# Reshaping a minibinder against a bacterial transcriptional regulator

## The starting design

The target was a bacterial transcriptional regulator, possibly a single domain of it: MFANPVPGRTTADTEGDVVVLLIGMRINHFWAAHHWLPVLLAMPRMLRELGKAPERGLLGHVLLTAGPRTYYVVQYWESKEKLYAYAQAPDMFHRRAWAIINRKEKAGKARQHVGLWHETYVVPEGSYESIYADMPAFGLAAAHGQVPLERRGRTGKDRFAHRSAKAKVAEEAK

The starting binder had 70 residues: GHHPGDFSAEVKIKEKKFKKDGKDGTRYTFTFKIREKGKSPTVTVTVDDDIDAEALPLLLQLSEFLKALN

Computed backbone of the complex, before any changes:
């Protein structure tokens, strides 16, 4: 069944830095399904694998499409180090999916038929904010939890300015 | 004379019930027949609803996108 909306306005209950990975594919030629189908299936299978191993550091994800050619995942990671450790793990499904892509890219065929991309962001505390209105837990809030909006401020300026108790203690020790 | 139809797609979905380790499941077989740029391949993929839980809605959405492009 579908998750119910949380009534009212909320914001993610995030402390410290946020690590976000955007990773996706583009179907450049629909007729070339032997090239893009394995890549397309690797995305949800990787997410299932990570869901079985939360110690690997994936806190949450959103699987997205932007029309018939574009499919991607927003991933929220505990740390940059855990993200990179997963990308290098030799026995995980993620590694095998990328080996298929790299092998076809070496042959010159997969790169023409399938676009691939990723963007990694390490966002320091003070450089992010969020707001949700009558949403189920979603995105950053699903990954980190959420609180009523007023806990962080009703304006974006106040939410950007929010600092954790841990960050306040560290600055006071200077 | 003129036809802008440089793309068409047919998608057929077959369901088959199965039992594994005492649990019921459904296996979905997608057959994509895609005509584009003078090519008309047929591609088949099979996913199970238990193992490939997030793959199934993705393939369903792709199927709807392809149908809409016709």
């Amino acid at each position: 069944m579908f998750a119910n909306p949380v009534p009212g306005r909320t914001t993610a209950d995030t402390e410290g830095d946020v690590v976000v990975l955007l990773i996706g594919m583009r179907i450049n030629h629909f007729w070339a399904a032997h090239h893009w189908l394995p890549v397309l299936l690797a995305m949800p299978r990787m997410l299932r694998e990570l869901g079985k191993a939360p110690e690997r550091g994936l806190l949450g994800h959103v699987l997205l499409t932007a029309g018939p050619r574009t499919y991607y995942v927003v991933q929220y990671w505990e740390s940059k180090e855990k993200l990179y450790a997963y990308a290098q793990a030799p026995d995980m499904f993620h590694r095998r999916a990328w080996a298929i892509i790299n092998r076809k890219e070496k042959a010159g065929k997969a790169r023409q038929h399938v676009g691939l991309w990723h963007e990694t962001y390490v966002v320091p505390e003070g450089s992010y904010e969020s707001i949700y209105a009558d949403m189920p837990a979603f995105g950053l809030a699903a990954a980190h939890g959420q609180v009523p909006l007023e806990r962080r401020g009703r304006t974006g300026k106040d939410r950007f300015a929010h600092r954790s108790a841990k960050a306040k203690v560290a600055e006071e020790a200077k | 004379g003129h036809h802008p139809g440089d793309f068409s797609a047919e998608v057929k979905i077959k369901e088959k019930k199965f039992k594994k380790d005492g649990k019921d499941g459904t296996r979905y077989t997608f057959t994509f027949k895609i005509r584009e740029k003078g090519k008309s391949p047929t591609v088949t993929v099979t996913v199970d609803d238990d193992i490939d839980a997030e793959a199934l809605p993705l393939l369903l959405q792709l199927s709807e996108f392809l149908k809409a492009l016709n």

All structures and outcomes here came from a structure prediction model, and none was tested experimentally.

The binder's three strands met the target's Phe30–Trp31 loop and the helix following it. A binder loop faced the target's Arg45 and Arg48, while the binder's helix lay across a largely hydrophobic surface including the target's Trp36, Leu40, Pro44, Pro68 and Tyr71.

Each round modified the best design so far, called the parent. Below, residues belong to the binder unless assigned to the target.

## The loop and helix

Round 1 made the replacements I51T+D52E. Ile51 had hydrogen-bonded through its backbone to target Arg48, and Asp52 had formed a salt bridge with target Arg45. The calculation favored the pair, which became the parent. Both interactions persisted, while Val43 gained target His34, Glu54 left target Pro44, and Glu36 lost a salt bridge to target Arg69. The longer glutamate may have reached its arginine more comfortably, but the contacts offered no clear explanation.

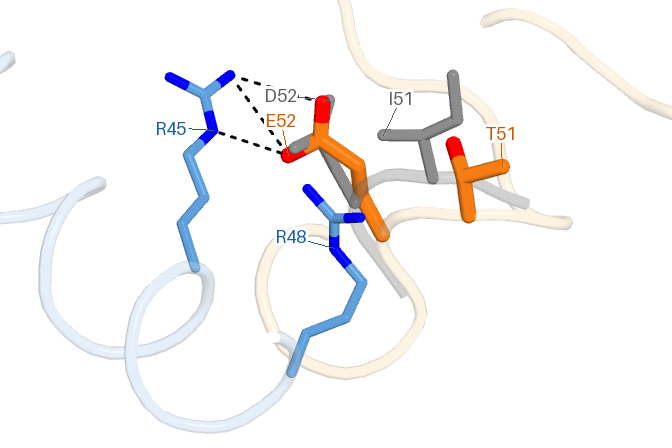
I51T+D52E near target Arg45 and Arg48, with old side chains gray, new ones orange and target residues blue. Dashes in these pictures mark polar contacts in a single prediction; the text follows the consensus of the predictions, so the two can differ.

Round 2 tried F65L+L69F in the helix. Phe65 had rested on target Thr65, Gly67, Pro68 and Tyr71, and Leu69 on target Phe30 and Pro68. The swap was predicted to impair binding. Leu65 kept the same partners, but Phe69 traded target Phe30 for Gly67, and Val43 and Val45 lost contacts with the target helix. Moving the ring probably disturbed the fit.

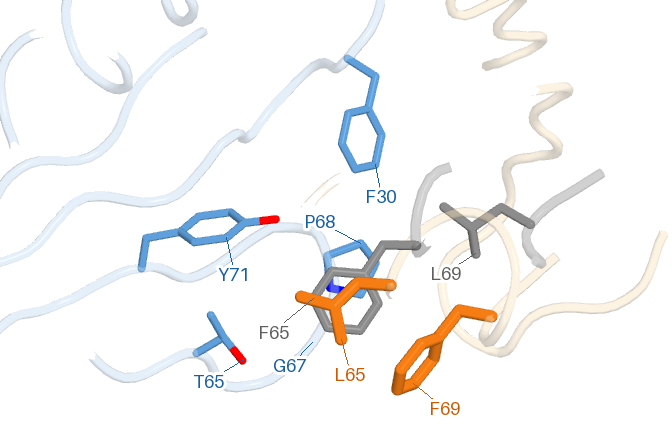
F65L+L69F with target Phe30, Thr65, Gly67, Pro68 and Tyr71.

Round 3 paired L58F+F65L. Leu58 had sat against target Leu40, Pro44 and Tyr71, the last shared with Phe65. This was strongly disfavored by the calculation. Phe58 reached additional residues, including target Met43 and Tyr72, but Leu65 lost target Thr65 and Tyr71. The bulkier ring may have displaced the helix, so touching more residues need not mean fitting better.

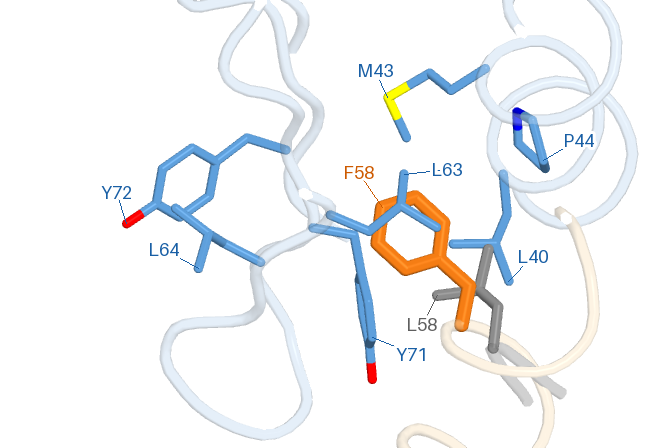
L58F among target Leu40, Met43, Pro44, Leu63, Tyr71 and Tyr72.

## The strands and the helix face

Round 4 introduced F7I+I34F+K39V+V43A across the strands. Phe7 had touched target Phe30; Ile34, target Phe30 and Trp36; Lys39, target Trp31; and Val43, target Ala33, His34 and Leu37. The set was predicted to be severely damaging, and no reliable binding arrangement emerged. Shrinking three side chains while enlarging another plausibly spoiled the sheet's complementarity.

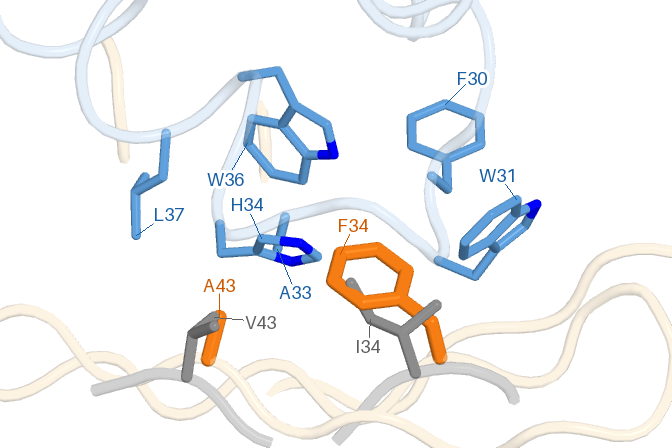
I34F and V43A near target Phe30, Ala33, His34, Trp36 and Leu37.

Round 5 combined T46M+E52D+L62K+F65A. Thr46 had only grazed target Arg45, the salt-bridge partner of Glu52. Leu62 had leaned on target Trp36, and Phe65 had covered the patch around target Pro68. Predicted binding was greatly impaired, and the model could not place the binder with confidence. Burying a lysine and removing an aromatic ring were the likeliest causes.

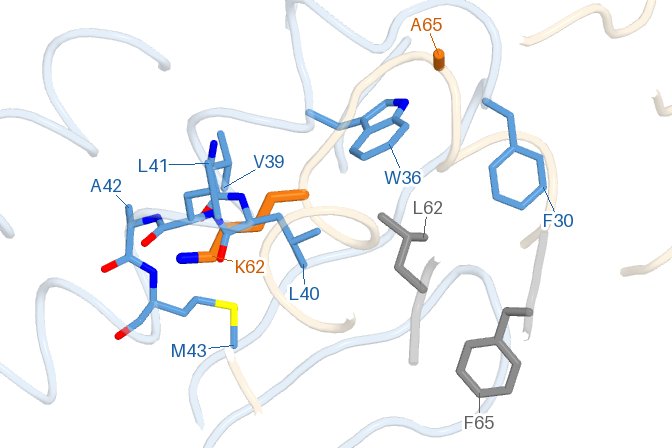
F65A and L62K, laid onto the parent's pose, with target Phe30, Trp36, Leu40 and Leu41.

Round 6 tested E36M+E54F. Glu36, on the second strand, had packed against target Phe30 and Trp31 and hydrogen-bonded to their backbone. Glu54, early in the helix, had hydrogen-bonded to target His61. The calculation strongly disfavored the variant and left its position uncertain. Neither new side chain could reproduce those hydrogen bonds, and phenylalanine may also have been too bulky.

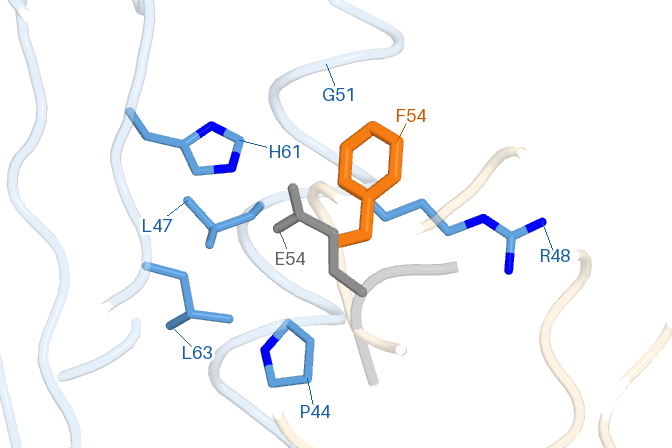
E54F near target Pro44, Leu47, Arg48, His61 and Leu63.

Round 7 made P41V+E54L. Pro41, on the third strand, had touched only target Trp31, and Glu54 still engaged target His61. These replacements were predicted to improve binding and were carried forward. Val41 added target Ala33 and His34, Leu54 settled on target Pro44 and Leu47, and Glu36 regained target Arg69. Valine suits a strand, and leucine's hydrophobic packing may have offset the lost hydrogen bond, though their contributions were not separated.

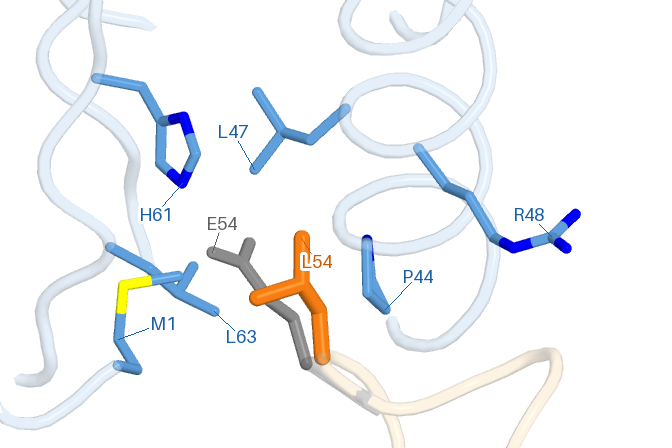
E54L with target Pro44, Leu47, Arg48, His61 and Leu63.

## The two loop regions

Round 8 applied E36D+K39V. Glu36 had bound the backbone of target Phe30 and Trp31 and the charge of target Arg69, while Lys39 had lain against target Trp31. A large loss of binding was predicted. Both new residues still touched the target loop, but the hydrogen bonds and salt bridge vanished. Aspartate, one carbon shorter, apparently could not deliver its carboxylate far enough.

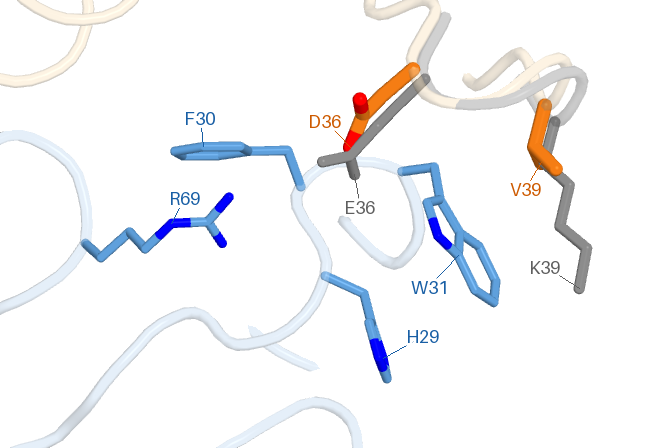
E36D+K39V beside target His29, Phe30, Trp31 and Arg69.

Round 9 brought H3N+K37N+T46S+A53P. None of the old residues, on the third strand (Thr46) or in loops, had held a steady target contact. The combination was predicted to be advantageous and became the parent. Only Pro53 gained a partner, target Arg48. Proline might also have stiffened the entry to the helix, but the other replacements could have contributed indirectly.

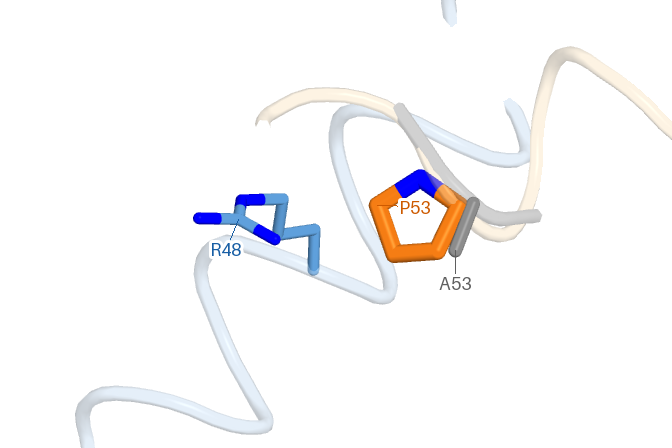
A53P beside target Arg48.

Round 10 tried E36F+D50L+E52I+L62K. Glu36 had held the target's Phe30–Trp31 loop and Arg69, Asp50 had brushed target Arg48, Glu52 had paired with target Arg45, and Leu62 had met target Trp36. The calculation weighed heavily against this set and found no dependable pose. Removing three acids near arginines while adding a lysine probably undermined charge complementarity.

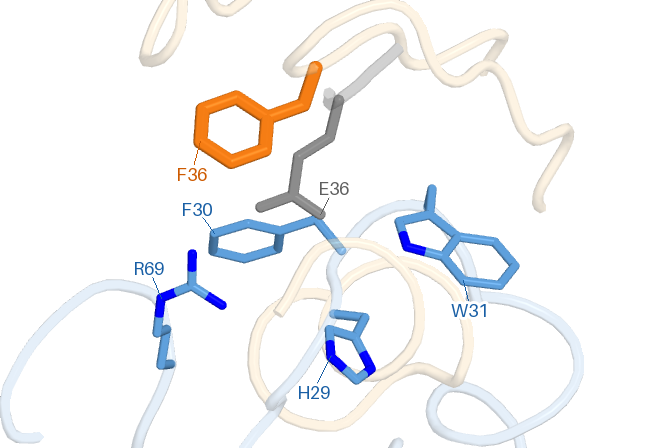
E36F, laid onto the parent's pose, with target His29, Phe30, Trp31 and Arg69.

## The aromatic surface and its edges

Round 11 introduced F7I+I34Y+L58V+F65Q. Phe7 and Ile34 had shared target Phe30, with Ile34 also on target Trp36. Leu58, now touching target Leu63 too, had shared target Tyr71 with Phe65. The result was predicted to be highly damaging. Ile7 and Tyr34 kept those partners, but Val58 and Gln65 both lost target Tyr71, and Val41 and Val43 lost target His34. A shorter residue and a polar one likely covered the hydrophobic surface poorly.

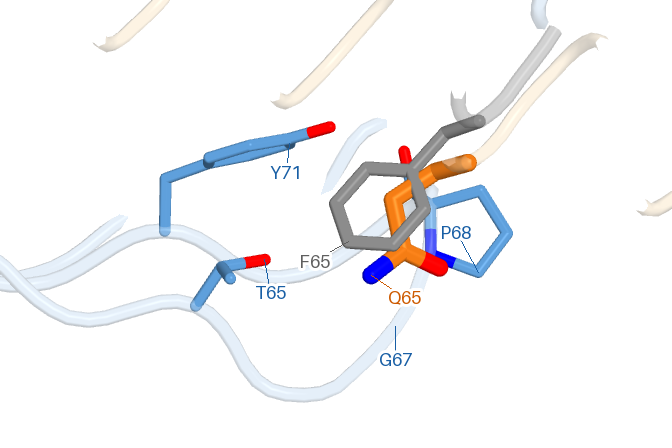
F65Q with target Thr65, Gly67, Pro68 and Tyr71.

Round 12 combined E36D+K39W+V41L+L58V. Glu36, Lys39 and Val41 had surrounded target Trp31, and Leu58 had occupied the patch by target Leu40. The variant was sharply disfavored by the calculation, with no trustworthy pose. Shortening the acid probably cost its hydrogen bonds again, and larger neighbors may have added crowding.

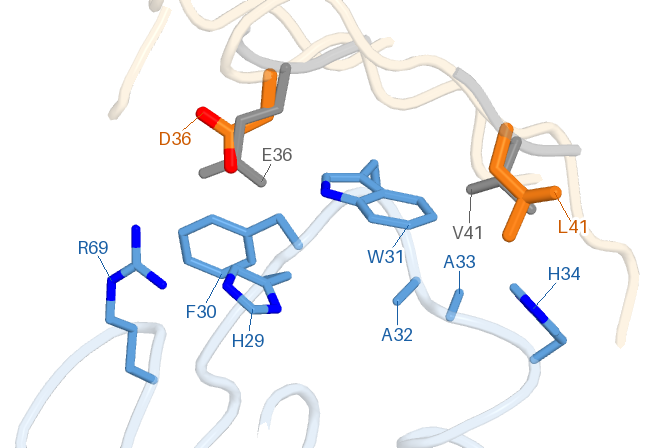
V41L and E36D near target Phe30, Trp31, Ala33, His34 and Arg69.

Round 13 tested I34L+E36L. Both old residues had touched target Phe30, with Ile34 also meeting target Trp36 and Glu36 supplying its polar bonds. Binding was predicted to be greatly impaired. Each leucine touched only target Trp31, which Lys39 and Val41 lost. Without the carboxylate, the sheet seemed to slip along the target loop.

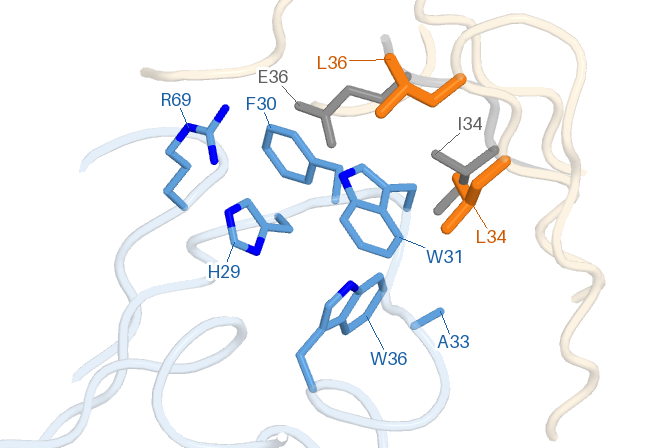
E36L+I34L with target Phe30, Trp31, Trp36 and Arg69.

Round 14 paired E36L+V41W. Glu36 had gripped the target loop's backbone, and Val41 had nestled against target Trp31, Ala33 and His34. The calculation strongly disfavored the pair and could not settle on a placement. Leucine offered no hydrogen bonds, and tryptophan may have overfilled the valine's space.

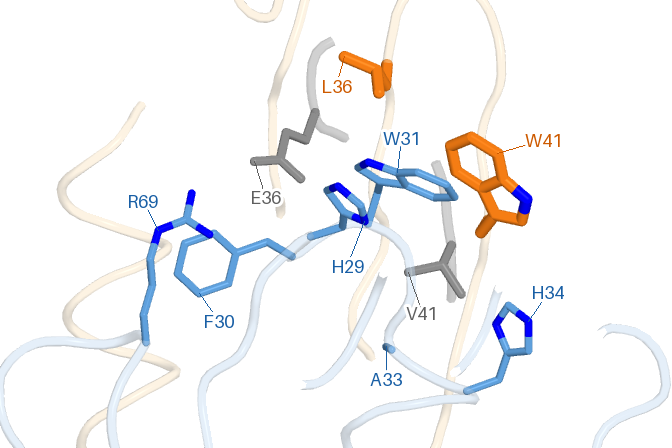
E36L+V41W near target Phe30, Trp31, Ala33, His34 and Arg69.

Round 15 made E36K+L62K, replacing the partners of target Arg69 and Trp36, respectively. This was predicted to be very damaging, and the binding geometry was left unresolved. One lysine would presumably repel the arginine, while the other would bring charge into a hydrophobic contact.

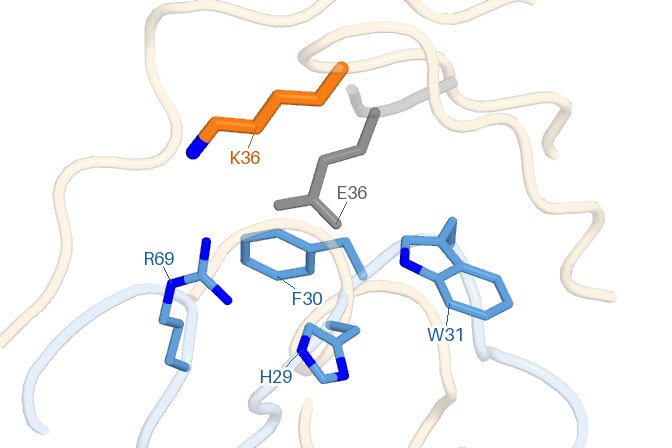
E36K, laid onto the parent's pose, with target His29, Phe30, Trp31 and Arg69.

Round 16 tried E52Q+L58M. Glu52 had paired with target Arg45, and Leu58 had contacted target Leu40, Pro44, Leu63 and Tyr71. The calculation disfavored the change. Gln52 made no lasting contact, Met58 exchanged target Tyr71 for Met43, and several strand contacts disappeared. The lost charge and altered packing may both have mattered.

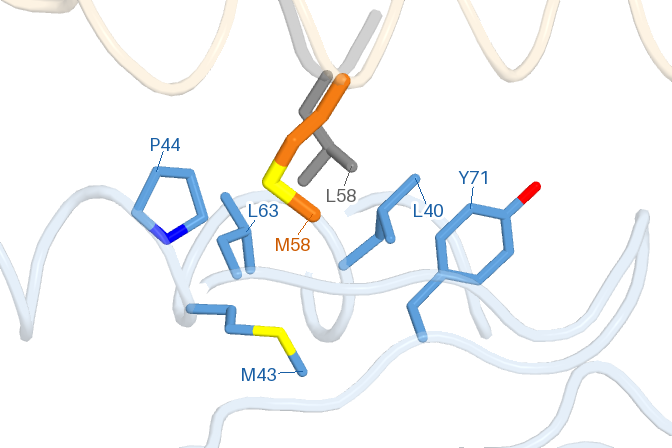
L58M among target Leu40, Met43, Pro44, Leu63 and Tyr71.

## What this target wants from a binder

The best design came from round 9 and carried H3N+K37N+P41V+T46S+I51T+D52E+A53P+E54L. The calculation favored it greatly over the start and modelled its interface confidently.

Its sequence was: GHNPGDFSAEVKIKEKKFKKDGKDGTRYTFTFKIRENGKSVTVTVSVDDDTEPLALPLLLQLSEFLKALN

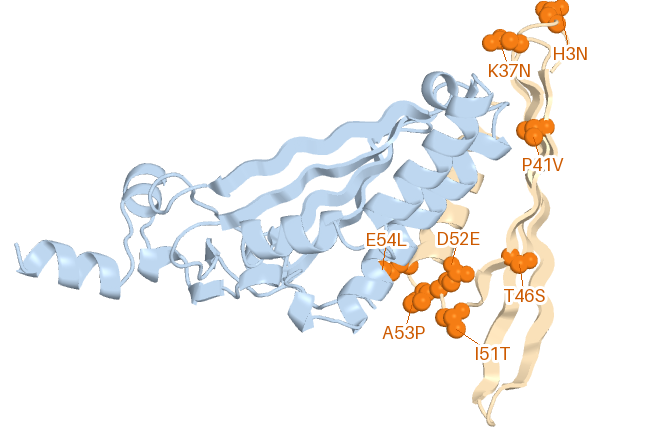
The final complex, with the target pale blue, the binder pale orange and side chains differing from the start as orange spheres.

The predictions favored glutamate at binder position 36, reaching both the target's Phe30–Trp31 backbone and Arg69, and an acid at 52 facing target Arg45. Between them, they favored closely fitted hydrophobic residues: Phe7 and Ile34 on target Phe30, and valines at 41, 43 and 45 along the target helix. After Pro53, which met target Arg48, the preferred helix presented leucines at 54, 58, 62 and 69, with Phe65 over target Pro68 and Tyr71.

The predictions argued against shortening, neutralizing or reversing the acid at 36, putting lysine at 62, replacing Leu58, or giving up the ring at 65. Because replacements always came in groups, these preferences are inferences from recurring patterns, and none was established for a single position alone.